Side-chain edits in a minibinder against a HAD family hydrolase

The target is a HAD family hydrolase from Bacillales, and the sequence shown may be one domain of the protein.

Target sequence: MTLKLAFEAVKKFHETFEHPVGASPQRLSPGRKAARLAWMQEELNEFEEAATLEDEVDAMIDELYFVLGTLVEMGVEPGPIFDIVQHANMSKVWPDGKVHKNEMGKTIKPPAWEDPFDKIRTEIHRQKNKES

Starting minibinder, 85 residues: GLEEERGRLKRKLALLFKLKRKLIRRYDRFYNIRVLQLNGGTAASGLVVSDQDLEDVADTIIRIINRIIRTQERLAEVEAMIAAQ

Modelled complex:
């Protein structure tokens, strides 16, 4: 299951049960943000109190489902954005294969590190103009 | 065992009350912003709150209250089973 397929499955769930689906990238209303935050926090609490491997995994999968559902409500396809973030994250590794830190414990970015923010903004704008 | 389940239920309940308290504070903040907006003002944060936003938070609080009630009921069952040992 790719991230795109997982998103589309959750989107189908929203459509079937008449949950919100954003037509294009947009911010959540304050009330929807509060609701989604509470639902996601509830699953984090379930993970904290889980006593078995099965219950921990169930909580994490439910959390992922809520995260994807939040993106469905926002009308944001996560795949291209995840790829941008993954590339940026892996660019924090120095050529020696290690992560380096300063005296304050903060990660030092190698010269090759790429800040993903502009690429994320560009991808969101691309999705806003998409005809799908 | 039952003793372990009781401990987990007590922790779950404490976390649910904490979440309920956070949501109630959020509702109160949204309500104050809404009243300010109806009187022609604007929140310093720039946040705009609709009646639907208030309803969404209220519905979420109700959902958490229902989770608290179900957890309290299960805790009572477990405590009764322990007492019956």
């Amino acid at each position: 299951m790719t991230l795109k397929l997982a998103f589309e499955a959750v989107k189908k769930f929203h459509e079937t049960f008449e949950h919100p689906v954003g037509a294009s990238p947009q911010r959540l209303s304050p009330g929807r943000k509060a609701a989604r935050l509470a639902w996601m926090q509830e699953e984090l609490n379930e993970f904290e109190e889980a006593a078995t491997l099965e219950d921990e995994v169930d909580a994490m999968i439910d959390e992922l489902y809520f995260v994807l559902g939040t993106l469905v409500e926002m009308g944001v396809e996560p795949g291209p954005i995840f790829d941008i973030v993954q590339h940026a994250n892996m660019s924090k590794v120095w050529p020696d294969g290690k992560v380096h830190k300063n005296e304050m414990g903060k990660t030092i970015k190698p010269p090759a590190w790429e800040d993903p923010f502009d690429k994320i903004r560009t991808e969101i704008h691309r999705q806003k103009n998409k005809e799908s | 065992g039952l003793e372990e389940e009781r401990g987990r239920l007590k922790r779950k309940l404490a976390l649910l009350f904490k979440l309920k308290r956070k949501l109630i504070r959020r509702y109160d903040r949204f309500y104050n912003i809404r009243v300010l907006q109806l009187n022609g003002g604007t929140a310093a944060s720039g946040l705009v709150v609709s009646d639907q936003d208030l309803e969404d938070v209220a519905d979420t609080i109700i959902r958490i209250i229902n989770r608290i009630i179900r957890t309290q009921e299960r805790l009572a069952e477990v405590e009764a089973m322990i007492a019956a040992q």

The site is a mostly helical stretch of the target from Ser29 to Ala51. One end has small residues: Pro30, Gly31, Ala34 and Ala35. Ala38, Trp39 and Gln41 occupy the middle, and beyond them Glu42, Glu46, Glu48 and Glu49 form an acidic patch around Asn45. The binder meets this surface with two helices and a loop. All structures and binding outcomes here come from computation, not measurement.

1. Q: In the starting design, Leu16 on the binder's first helix only grazes target Glu42. What does L16K do?

A: It gives a large predicted gain, and the variant becomes the running best. Lys16 forms salt bridges with target Glu42 and Glu46, while binder Lys12 and Ile64 gain packing against target Glu49 and Glu42, respectively. A positive charge probably suits this acidic patch far better than a hydrocarbon does.

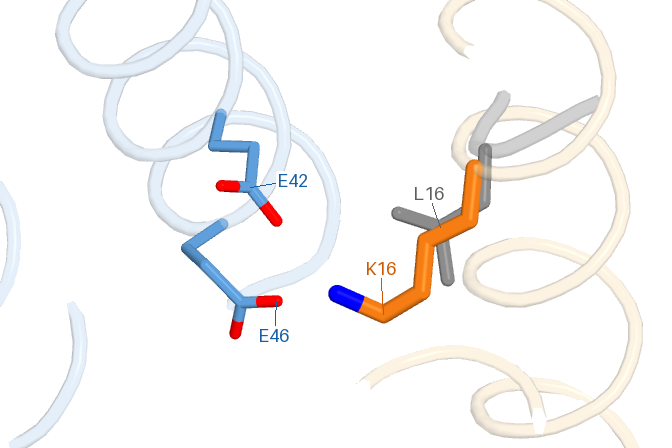
L16K beside target Glu42 and Glu46, with the old side chain in gray, the new one in orange and target residues in blue. Throughout, dashed lines are the polar contacts of just the one model drawn; only those that persist from model to model count as bonds in the text.

2. Q: Binder Arg26, further along the first helix, brushes target Ala34 and Leu37. How does R26M fare?

A: Predicted binding is about the same, so the edit is not kept. Met26 rests against target Ala34, but binder Arg63 loses its salt bridge to target Glu42, and binder Arg67 its packing there. These changes may offset one another.

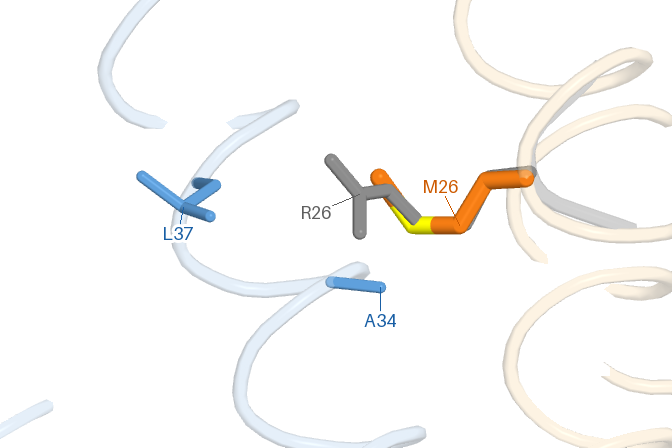
R26M with target Ala34 and Leu37.

3. Q: What if the same Arg26, at the fringe of target Ala34 and Leu37, takes the edit R26T?

A: This variant is a better predicted binder and becomes the running best. Thr26 makes only a faint contact with target Ala34, so the contacts do not explain the gain.

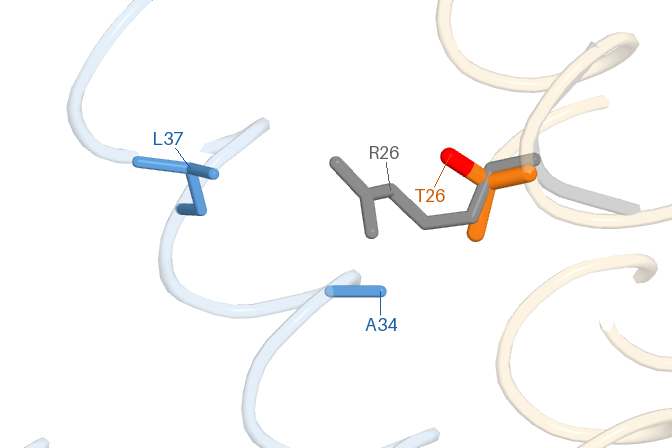
R26T with target Ala34 and Leu37.

4. Q: Thr60, on the binder's second helix, lies against target Ala35. What follows from T60F?

A: The modelled interaction gets much weaker, and Thr60 stays. Phe60 reaches target Ala38 and Trp39 as well as Ala35. Touching more residues need not mean fitting better: the ring may be too large for the space between the helices.

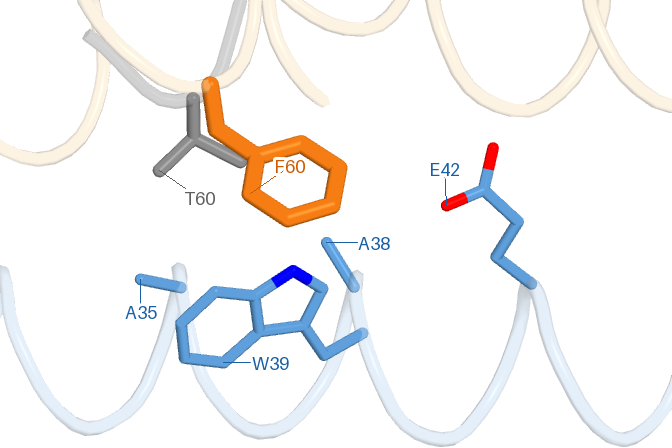
T60F with target Ala35, Ala38, Trp39 and Glu42.

5. Q: Binder Thr26 just reaches target Ala34. Does T26I change anything?

A: Yes, it brings a predicted loss, and threonine is retained. Ile26 has the same marginal contact, which leaves the result unexplained. Both side chains branch near the backbone, so threonine's smaller size or polarity may be what matters.

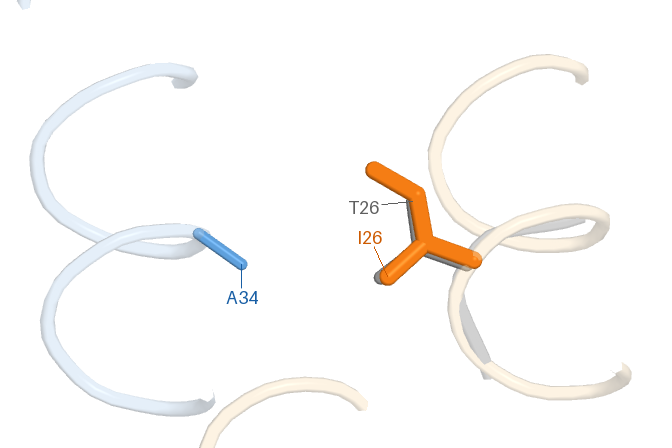
T26I with target Ala34.

6. Q: Asp53, on the binder's second helix, hydrogen-bonds to target Ser29 and the backbone of Gly31, and sits against Pro30 and Gly31. What comes of D53I?

A: The variant is a far poorer predicted binder and is set aside. No reliable bound arrangement emerges, so its contacts cannot be described. Isoleucine's side chain cannot form the aspartate's hydrogen bonds, which is a plausible cause.

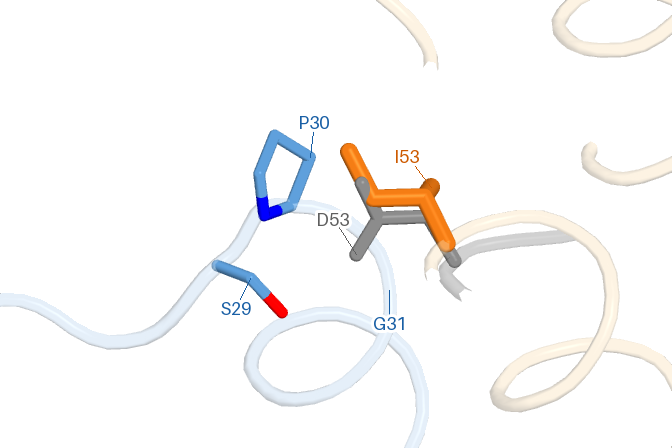
D53I with target Ser29, Pro30 and Gly31.

7. Q: Return to binder Thr60 and its contact with target Ala35. How does T60A compare with the running best?

A: The two are about level in predicted binding, and Thr60 remains. Ala60 still meets target Ala35, suggesting that a small side chain is enough and the hydroxyl adds little.

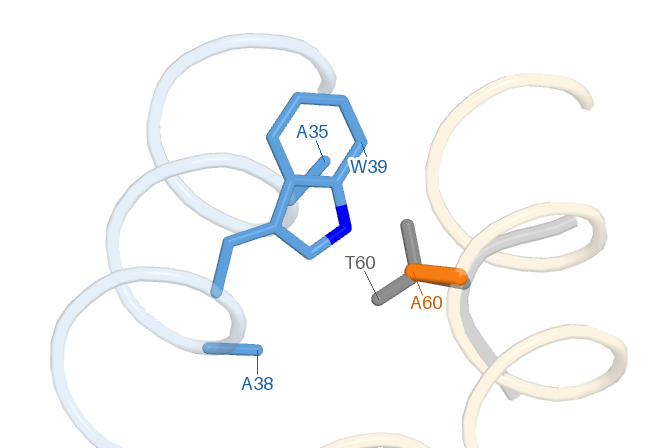
T60A with target Ala35, Ala38 and Trp39.

8. Q: Leu19, on the binder's first helix, lies across target Ala38, Gln41 and Glu42. What happens with L19Y?

A: A large predicted loss follows, so leucine stays. Tyr19 keeps the contacts with target Ala38 and Gln41 but not Glu42, which also loses its salt bridge to binder Arg63. The bulky, rigid ring probably disturbs the fit at the middle of the site.

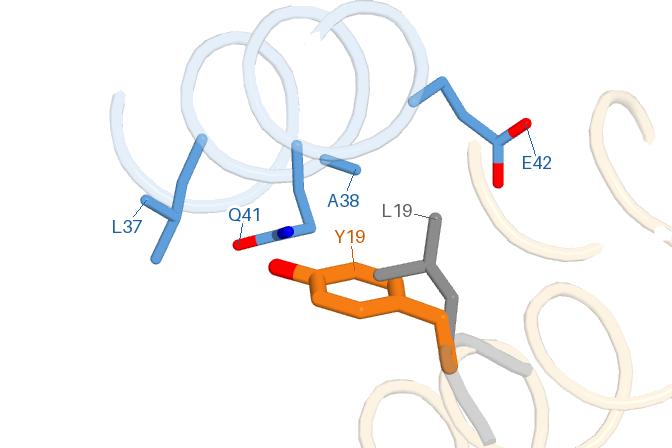
L19Y with target Leu37, Ala38, Gln41 and Glu42.

9. Q: Val48, in the binder's loop, has only a glancing contact with target Pro30. What is the effect of V48W?

A: The modelled interaction is essentially unchanged, and the running best stands. Trp48 also only skims target Pro30, so its extra bulk probably lies outside the interface.

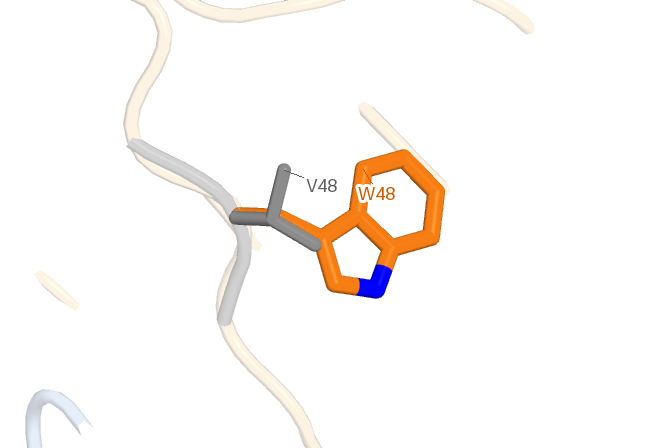
V48W, with no target residue near enough to be drawn.

10. Q: Phe30, on the binder's first helix, leans on the target's Pro30. Where does F30D leave the design?

A: It becomes a much poorer predicted binder, and the edit is dropped. The variant cannot be placed on the target with confidence. Aromatic rings pack well against proline, and a short, charged aspartate probably cannot replace that nonpolar surface.

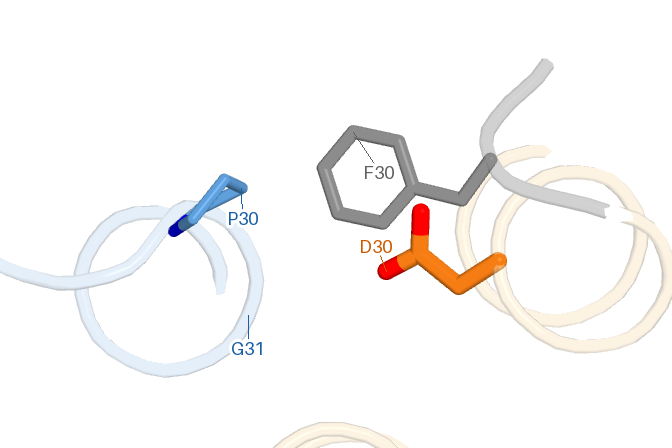
F30D with target Pro30 and Gly31.

11. Q: Ile64, on the binder's second helix, sits against target Glu42. What does I64Y bring?

A: The predicted loss is large, and Ile64 is kept. Tyr64 packs against target Trp39 and Glu42 and hydrogen-bonds to the latter. However, binder Arg8 and Arg11 lose their packing against target Ala51 and Glu49, and binder Lys12 loses its salt bridge to target Glu46. Making room for the ring may shift the first helix out of place.

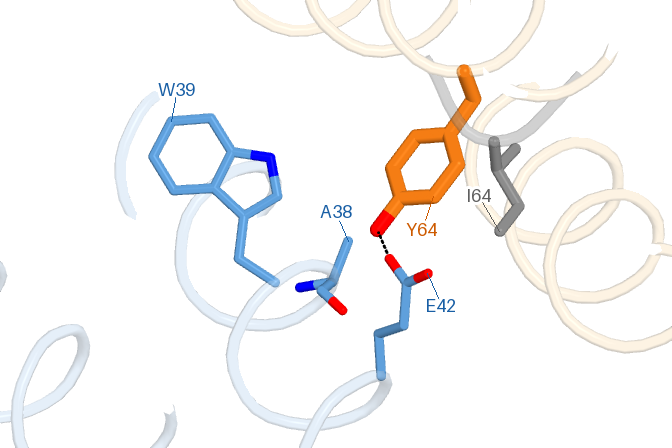
I64Y with target Ala38, Trp39 and Glu42.

12. Q: Binder Asp53 hydrogen-bonds to target Ser29 and Gly31. What about D53N, which exchanges its carboxylate for an amide?

A: The modelled interaction becomes far weaker, with no dependable bound structure, and Asp53 stays. Asparagine is nearly the same size, so the position probably depends on the charged carboxylate, a stronger hydrogen-bond acceptor.

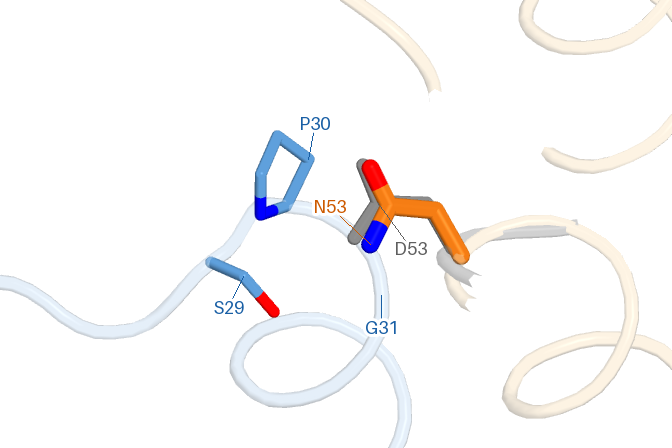
D53N with target Ser29, Pro30 and Gly31.

13. Q: Val57, on the binder's second helix, lightly contacts target Gly31 and Ala34. How does V57Y turn out?

A: It makes a far poorer predicted binder and is not carried forward. Its position on the target is uncertain, so there are no new contacts to interpret. The small target residues may let the helices approach too closely to admit a tyrosine.

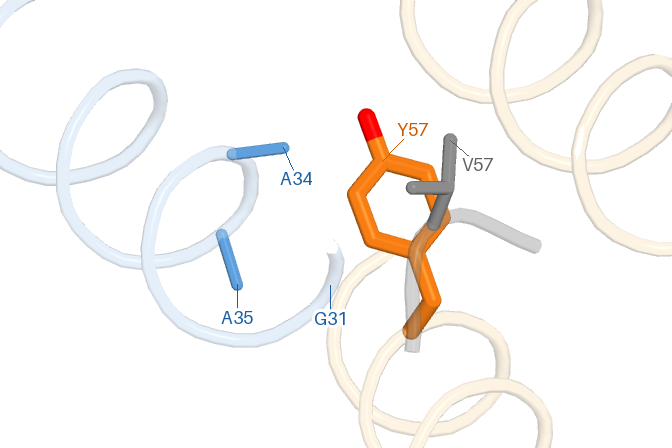
V57Y with target Gly31, Ala34 and Ala35.

14. Q: Consider binder Asp53 again, engaged with target Ser29, Pro30 and Gly31. What does D53H do?

A: It causes a large predicted loss, and aspartate is retained. The complex again has no trustworthy arrangement. Histidine can form hydrogen bonds, but like isoleucine and asparagine it lacks the carboxylate that this spot appears to need.

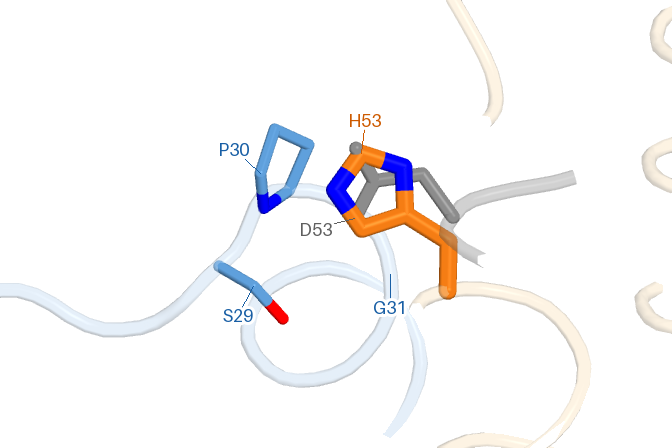
D53H with target Ser29, Pro30 and Gly31.

15. Q: In the running best, Leu15 on the binder's first helix rests against target Asn45. What is the result of L15K?

A: Predicted binding hardly moves, and Leu15 stays. Lys15 keeps the contact with target Asn45 and adds salt bridges to Glu48 and Glu49. The cost of stripping water from these charges may cancel their attraction.

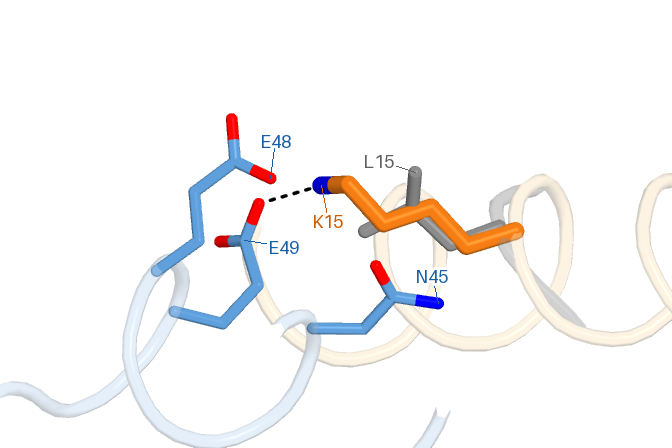
L15K with target Asn45, Glu48 and Glu49.

16. Q: Binder Lys16, as modelled in the running best, has a salt bridge to target Glu46. How does K16R compare?

A: The variant is a poorer predicted binder, so lysine remains. Arg16 pairs with both target Glu42 and Glu46, but binder Arg63 loses its bridge to Glu42, and binder Lys12 its packing against target Glu49. With the charge unchanged, arginine's larger end group may be crowding its neighbours.

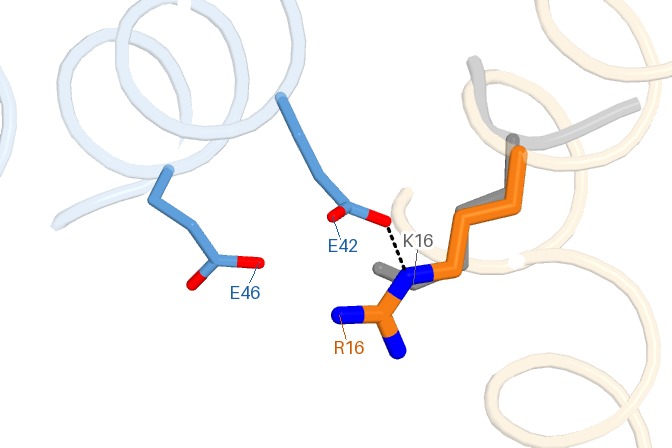
K16R with target Glu42 and Glu46.

17. Q: Arg63, on the binder's second helix, lies against target Trp39 and forms a salt bridge with Glu42. What happens with R63W?

A: The modelled interaction gets stronger, and this variant becomes the running best. Trp63 packs against target Ala38, Trp39 and Glu42, and binder Lys16 gains packing against that glutamate. The broad ring probably buries enough nonpolar surface to outweigh the lost salt bridge.

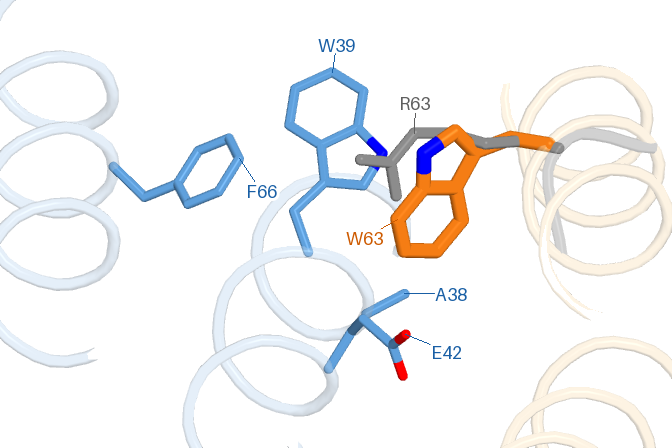
R63W with target Ala38, Trp39, Glu42 and Phe66.

18. Q: Arg11, on the binder's first helix, meets target Glu49 through both packing and a salt bridge. Does R11K matter?

A: There is no clear predicted gain or loss, and Arg11 is kept. Lys11 preserves the packing without the salt bridge, which suggests that this peripheral charge pair contributes little.

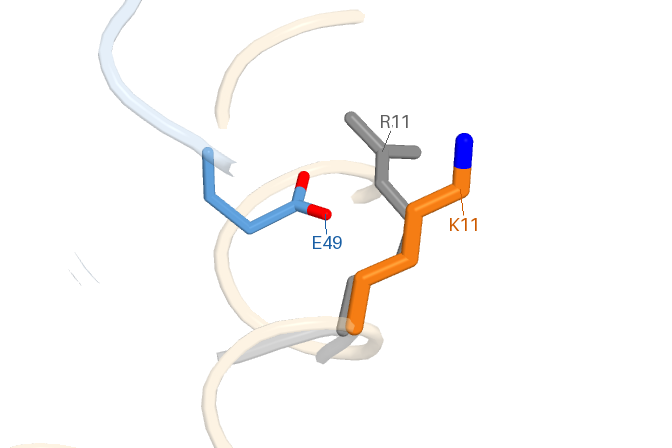
R11K with target Glu49.

19. Q: Binder Leu19 contacts target Ala38, Gln41 and Glu42. What follows from L19E?

A: The variant is about as good a predicted binder, and Leu19 stays. Glu19 packs only against target Gln41. The contacts do not explain why an acid is tolerated here, but the result suggests that tyrosine's problem is bulk more than lost packing.

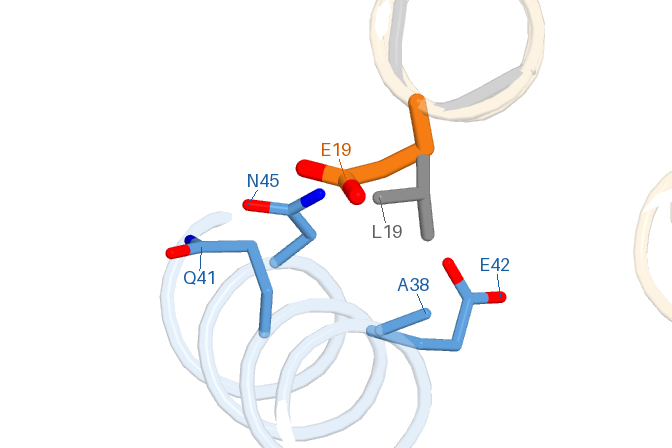
L19E with target Ala38, Gln41, Glu42 and Asn45.

The overall best design carries L16K, R26T and R63W. It is a far better predicted binder than the start, and its interface is modelled with confidence.

Final sequence: GLEEERGRLKRKLALKFKLKRKLIRTYDRFYNIRVLQLNGGTAASGLVVSDQDLEDVADTIIWIINRIIRTQERLAEVEAMIAAQ

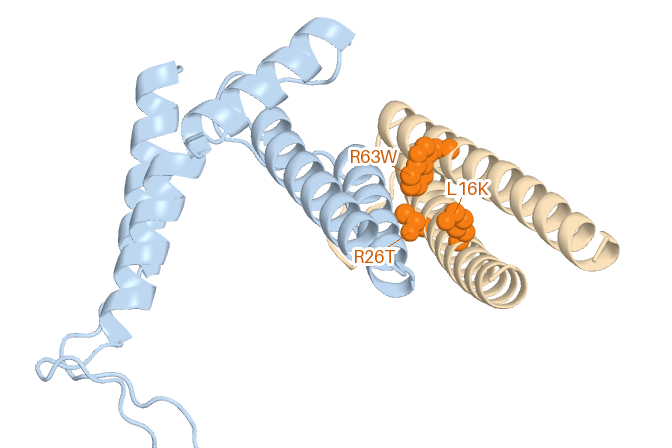
The whole final complex, with the target in pale blue, the binder in pale orange and the side chains changed by L16K, R26T and R63W as orange spheres.

What, then, does this target want from a binder? At one end of the site, the predictions favor an aspartate at binder position 53, hydrogen-bonded to target Ser29 and Gly31, and a nonpolar group such as binder Phe30 against target Pro30. In the middle they favor tryptophan at binder position 63, covering target Ala38, Trp39 and Glu42. At the acidic patch they favor lysine over leucine or arginine at binder position 16, with binder Lys12 and Arg67 supplying further salt bridges. Threonine is the preferred residue of those tried at binder position 26, for no evident reason in the contacts.

The predictions tolerate the edits tried at binder positions 11, 15 and 48, as well as glutamate at 19 and alanine at 60. They disfavor replacing binder Asp53, putting aspartate in place of Phe30, and placing aromatic rings at binder positions 19, 57, 60 or 64, where small or medium side chains appear to fit best.